# A minibinder against a Bacillaceae group-specific protein

The surface this binder covers, on a group-specific protein from Bacillaceae, is mostly helical, with loops at its edge. Exposed aromatic and aliphatic side chains lie among glycines and a few charges. The structures and binding effects described here are computed predictions, not experimental findings.

Target sequence: MKFYIASSLSNKEQVRYLASRLEEKGFLHTYDWTKNENVNTLEKLAAIGEAEKAAVMDANFFILVLPGGFGSHTELGMAIGSGKRIYIYSASNEPFNPEKTTTFYHIDGISKFVGDFDQFVGHIIKMELAYNA

Starting binder: SEEEQEEIEDLMQMLYSMYLMLDFLRGNQSGNPENQRLAAALLREMLNEARARVRARRAQASPENQEAYDQLEAFVDFLESMVSELEERLSQ

The 92-residue minibinder meets this surface with its first and second helices. Each round edits the parent sequence, meaning the best design so far, and is compared with it. Edited positions always belong to the binder.

## Round 1: Leu38→Ala

Leu38, in the second helix, rests against target Ile107. If the binder carries alanine here, does its binding get stronger?

Prediction: No, binding stays about the same.

Alanine still reaches Ile107, which suggests that leucine's extra carbons add little. The parent sequence is unchanged.

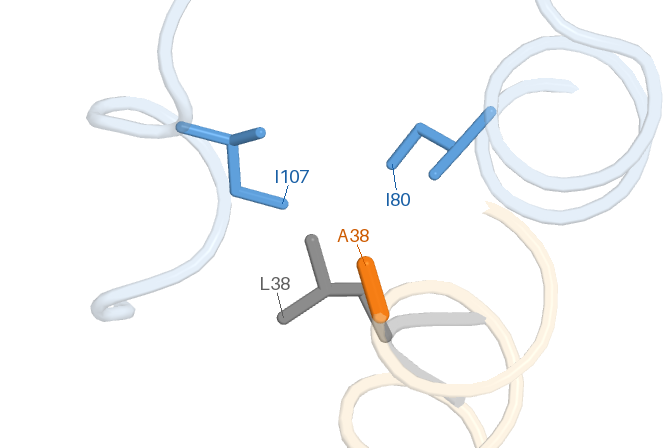
Leu38→Ala beside target Ile80 and Ile107, with the old side chain gray, the new one orange and target residues blue. Only one of the repeated predictions is pictured each time, with dashes for its possible hydrogen bonds; the text counts only contacts that most of the models share.

## Round 2: Met14→Tyr/Gln36→His

Met14, in the first helix, touches target Phe70, while Gln36, in the second, hydrogen-bonds to the backbone of target Gly81. Is complex formation favoured or disfavoured by replacing both?

Prediction: Strongly disfavoured.

The variant has no reliably modelled placement on the target and is set aside. A rigid tyrosine may crowd Phe70, or histidine may miss the backbone bond, but the pair leaves the cause open.

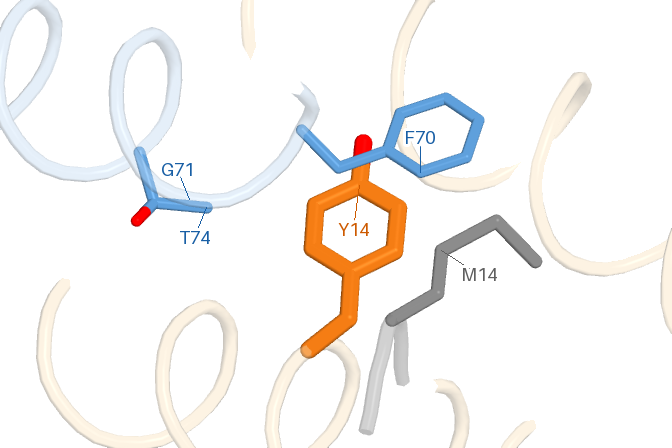
Met14→Tyr with target Phe70, Gly71 and Thr74.

## Round 3: Ala41→Phe/Glu49→Asp

Along the second helix, Ala41 meets target Phe104 and Glu49 lies against target Phe70. Would you keep this variant or drop it?

Prediction: Drop it; binding suffers.

Phe41 finds no lasting contact, and Asp49 only grazes Phe70. The ring may not fit where a methyl group does, and aspartate has less reach than glutamate. Either could account for the loss.

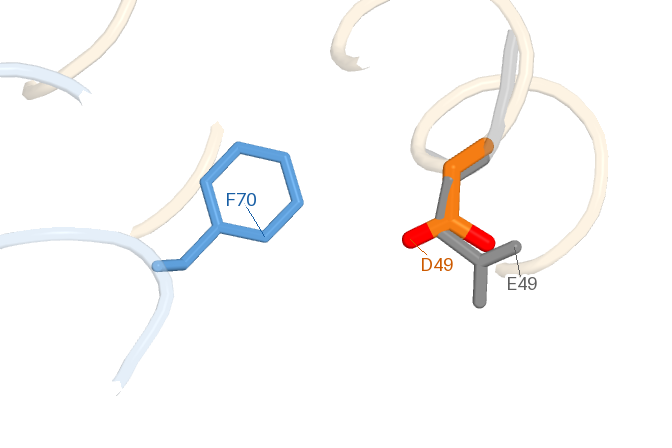
Glu49→Asp beside target Phe70.

## Round 4: Phe24→Trp/Leu42→Ser

Phe24, in the first helix, sits among target Lys53, Met57, Met78 and Ser82. Leu42, in the second, leans on target Phe104. Do these edits strengthen binding?

Prediction: No, it weakens greatly.

No dependable arrangement of the complex emerges, so the parent sequence stays. Tryptophan may overfill its site, while small, polar serine probably gives up hydrophobic contact. Their effects cannot be separated.

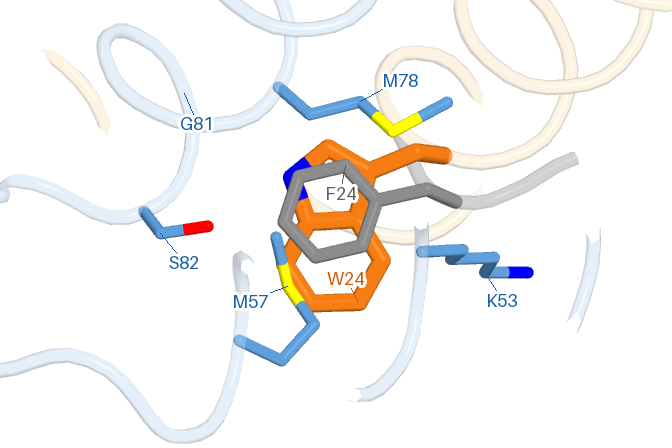
Phe24→Trp among target Lys53, Met57, Met78, Gly81 and Ser82.

## Round 5: Leu38→Ile

Here the leucine against target Ile107 becomes its isomer, branched closer to the backbone. Is complex formation favoured or disfavoured?

Prediction: Neither; formation is essentially unaffected.

Isoleucine retains the Ile107 contact. Taken with alanine, this suggests that the position is undemanding about aliphatic shape. Leu38 remains.

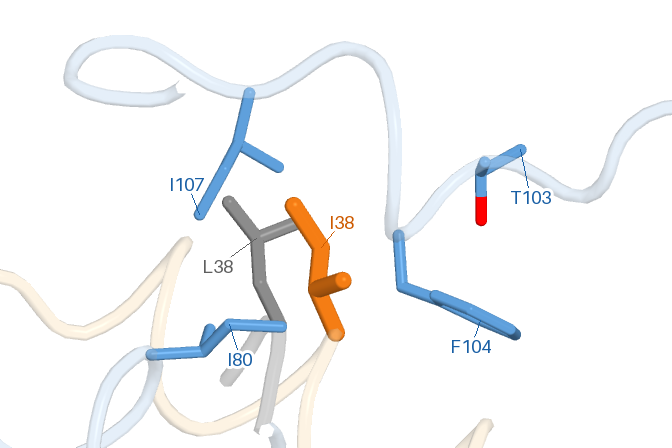
Leu38→Ile near target Ile80, Thr103, Phe104 and Ile107.

## Round 6: Gly31→Phe

Gly31, in the loop between the first and second helices, just brushes target Gly81. Would you keep a phenylalanine here or drop it?

Prediction: Keep it; binding improves greatly.

The ring settles against target Met57, Gly81 and Ser82. Elsewhere, binder Leu20 gains contact with target Lys53, binder Ala39 loses target Ile80, and binder Asp23 comes near the like charge of target Glu50.

The gain probably comes from covering the methionine and the exposed backbone at Gly81, extending the patch that binder Phe24 occupies. This variant becomes the parent sequence.

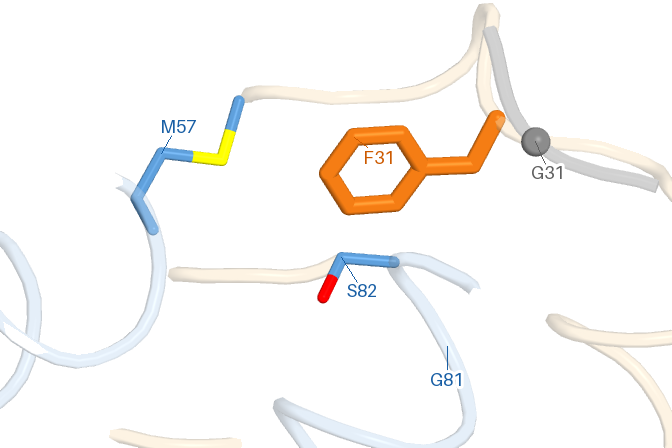
Gly31→Phe with target Met57, Gly81 and Ser82.

## Round 7: Met12→Trp/Met46→Leu

Met12, in the first helix, has no regular partner on the target. Met46, in the second, contacts target Phe70, His73 and Thr74. With both replaced, does binding get stronger?

Prediction: Yes, it gets stronger.

Trp12 also lacks a stable contact, Leu46 keeps methionine's partners, and binder Arg53 loses its close contact with target Phe70. The contacts do not explain the gain. Leucine's lower flexibility might help, but neither edit can claim the credit alone. Both enter the parent sequence.

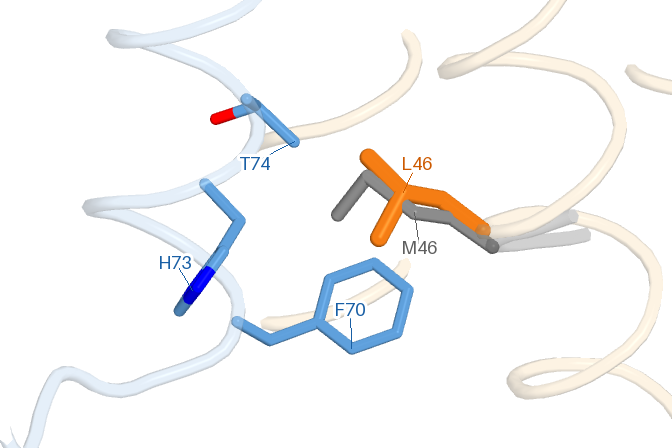
Met46→Leu with target Phe70, His73 and Thr74.

## Round 8: Asn32→Arg

Asn32, in the loop, makes no consistent contact with the target. Is complex formation favoured or disfavoured by a long, positive side chain here?

Prediction: Neither; it hardly changes.

Arginine finds no partner either, presumably because it stays in solvent. The parent sequence keeps Asn32.

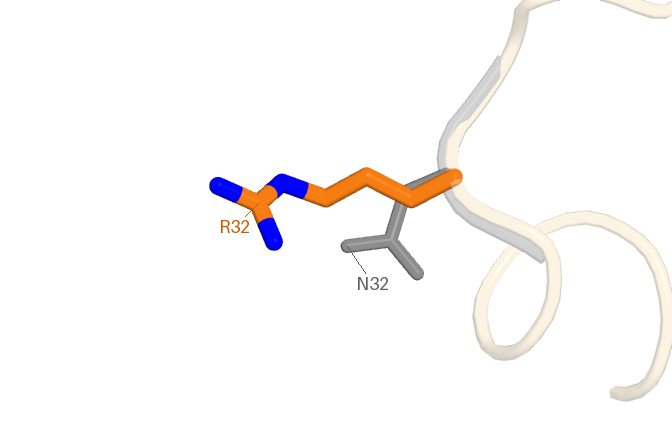
Asn32→Arg, with no target residue near enough to be drawn.

## Round 9: Phe31→Gly

Phe31 covers target Met57, Gly81 and Ser82. This edit restores glycine, now alongside Trp12 and Leu46. Would you keep the variant or drop it?

Prediction: Drop it; binding suffers badly.

Gly31 has no steady hold on the target. Binder Trp12 now touches target Leu42, binder Tyr16 hydrogen-bonds to target Glu50, and binder Ala39 regains target Ile80, yet these do not compensate. The reversal supports the inference that the ring itself anchors the loop.

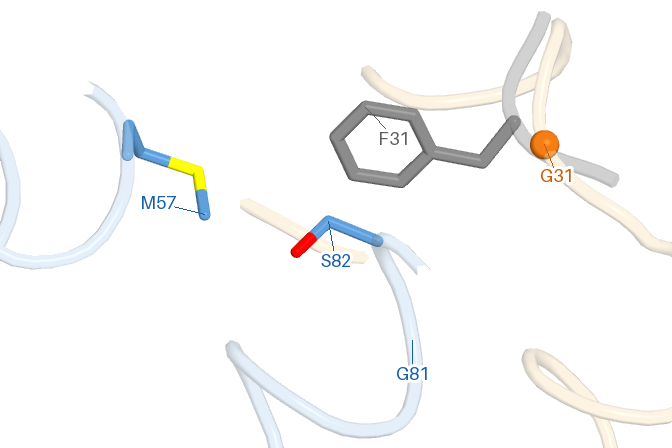
Phe31→Gly beside target Met57, Gly81 and Ser82.

## Round 10: Leu38→Tyr/Arg53→Val

In the second helix, Leu38 touches target Ile107, and Arg53 only skims target Phe70. If the binder carries tyrosine and valine instead, does binding get stronger?

Prediction: No, it weakens.

Tyr38 still meets Ile107, Val53 has no persistent contact, and binder Glu45 comes to lie against target Thr102. Tyrosine may be too bulky for a site that accepts aliphatic residues, or valine may suit the helix poorly. Neither edit is carried forward.

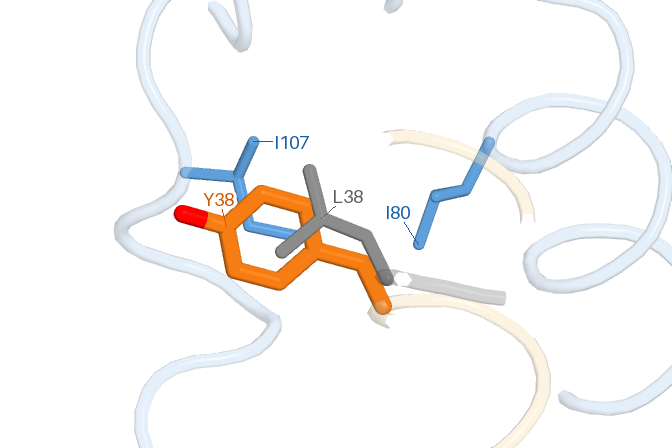
Leu38→Tyr near target Ile80 and Ile107.

## Round 11: Tyr16→Asn/Met18→Phe

In the first helix, Tyr16 rests on target Ala46 and Met18 on target Phe70. Is complex formation favoured or disfavoured by this pair of edits?

Prediction: Heavily disfavoured.

Asn16 loses its footing on the target. Phe18 still meets Phe70, but binder Ser17 parts from target Thr74. Losing tyrosine's broad surface could be responsible, as could a stiff ring at position 18 nudging the helix away. The parent sequence stands.

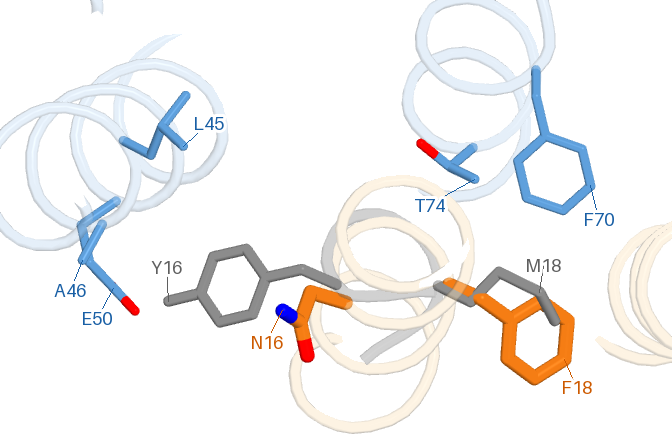
Tyr16→Asn/Met18→Phe with target Leu45, Ala46, Glu50, Phe70 and Thr74.

## Round 12: Leu42→Ile

In the current parent sequence, Leu42 lies against target Leu76 and Phe104. Would you keep or drop its replacement by isoleucine?

Prediction: Drop it; binding declines.

Ile42 retains Phe104 but exchanges Leu76 for target Gly77 and Ile80. Binder Ala41 loses target Phe104, while binder Glu45 gains a hydrogen bond to target Thr103. Branching next to the backbone probably costs the reach to Leu76 and disturbs the neighbouring fit.

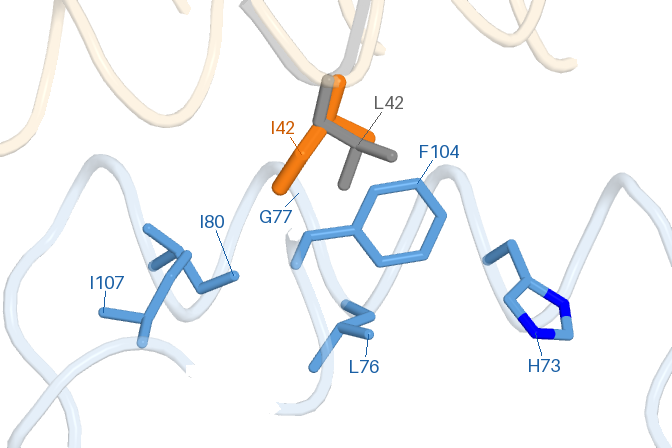
Leu42→Ile among target His73, Leu76, Gly77, Ile80, Phe104 and Ile107.

## Round 13: Leu42→Met

The same leucine, against target Leu76 and Phe104, now becomes a flexible, unbranched methionine. Does binding get stronger?

Prediction: No, it stays about level.

Met42 preserves both partners and adds target His73 and Gly77, with no evident benefit. Reaching Leu76, as leucine and methionine do and isoleucine does not, seems to matter more than touching extra residues. Leu42 stays.

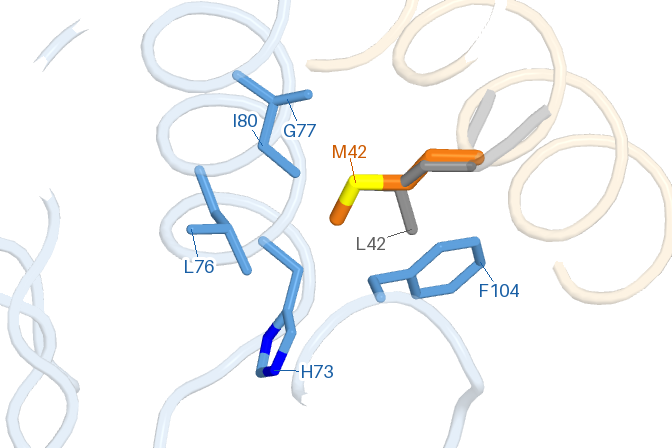
Leu42→Met among target His73, Leu76, Gly77, Ile80 and Phe104.

## Round 14: Asp23→His/Phe31→Leu

Asp23, in the first helix, forms a salt bridge with target Lys53 but lies near the negative target Glu50. Phe31 spans target Met57, Gly81 and Ser82. Is complex formation favoured or disfavoured by changing both?

Prediction: Disfavoured, by a wide margin.

His23 makes only glancing contact with Lys53, and Leu31 holds just Ser82. Any relief of charge repulsion seems outweighed by losing the salt bridge, the ring's coverage, or both. The variant is discarded.

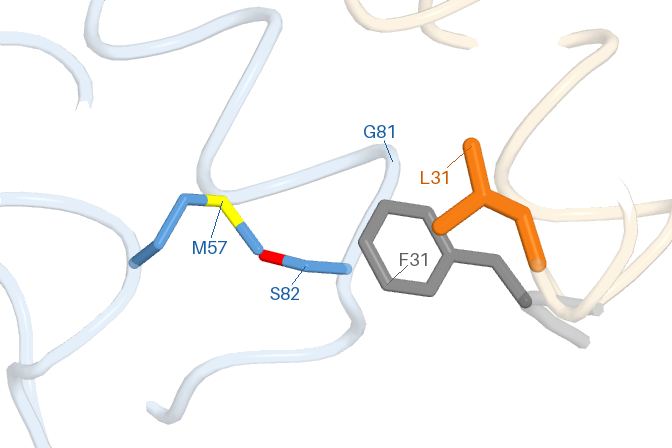
Phe31→Leu with target Met57, Gly81 and Ser82.

## Round 15: Phe24→Tyr/Asn35→Glu

Phe24 nestles among target Lys53, Met57, Met78 and Ser82, while Asn35, in the second helix, sits against target Gly81. Would you keep this variant or drop it?

Prediction: Drop it; binding suffers severely.

The modelled complex is too uncertain to assign contacts. Burying a hydroxyl among methionines could be costly, as could placing a carboxylate against Gly81. Both variants that enlarge Phe24 fare very poorly, but each carries another edit.

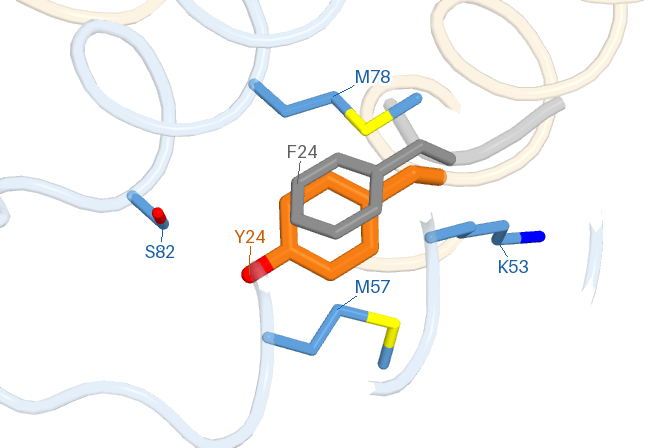
Phe24→Tyr among target Lys53, Met57, Met78 and Ser82.

## Round 16: Asn32→Pro/Ala50→Leu

Asn32 has no settled contact from its place in the loop, and Ala50, in the second helix, touches target Phe70. Do proline and leucine make binding stronger?

Prediction: No, it weakens instead.

Pro32 lightly touches target Gly81. Leu50 keeps Phe70, but binder Glu49 loses it. Leucine may crowd its neighbour, or proline may constrain the loop bearing Phe31. Neither is adopted.

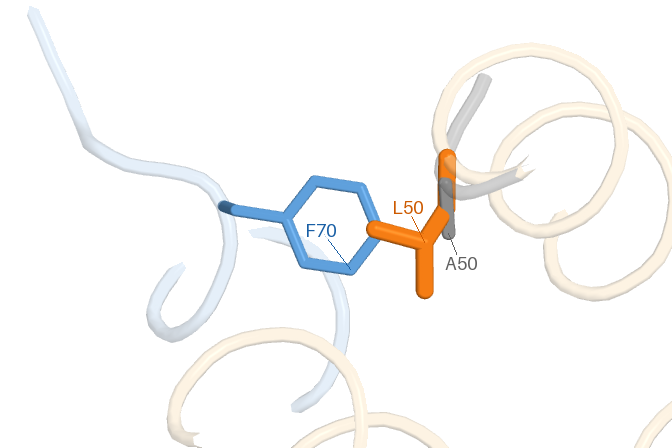
Ala50→Leu beside target Phe70.

## What this target wants from a binder

The best design comes from round 7 and carries Met12→Trp/Gly31→Phe/Met46→Leu. Its interface is modelled with confidence, and its predicted binding is far better than that of the starting binder.

Final binder: SEEEQEEIEDLWQMLYSMYLMLDFLRGNQSFNPENQRLAAALLRELLNEARARVRARRAQASPENQEAYDQLEAFVDFLESMVSELEERLSQ

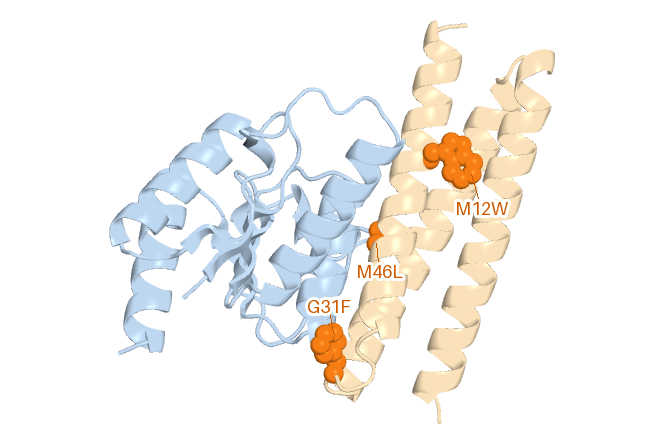
The whole final complex, with the target pale blue, the binder pale orange and side chains that differ from the start as orange spheres.

Most clearly, the predictions favour phenylalanine at binder position 31, covering target Met57, Gly81 and Ser82. Beside it, binder Phe24 and Met21 lie against target Met78. Binder position 42 suits leucine or methionine, reaching target Leu76 and Phe104. Around target Phe70, the best design places Met14, Met18, Leu46, Glu49 and Ala50. Binder position 38 accepts alanine, leucine or isoleucine, and position 32 tolerates arginine.

The predictions argue directly against glycine at binder position 31 and isoleucine at 42. More tentatively, because the edits come in pairs, they favour retaining binder Tyr16 and the salt bridge from Asp23 to target Lys53, and avoiding larger rings at 24 or added bulk against target Phe70 and Phe104.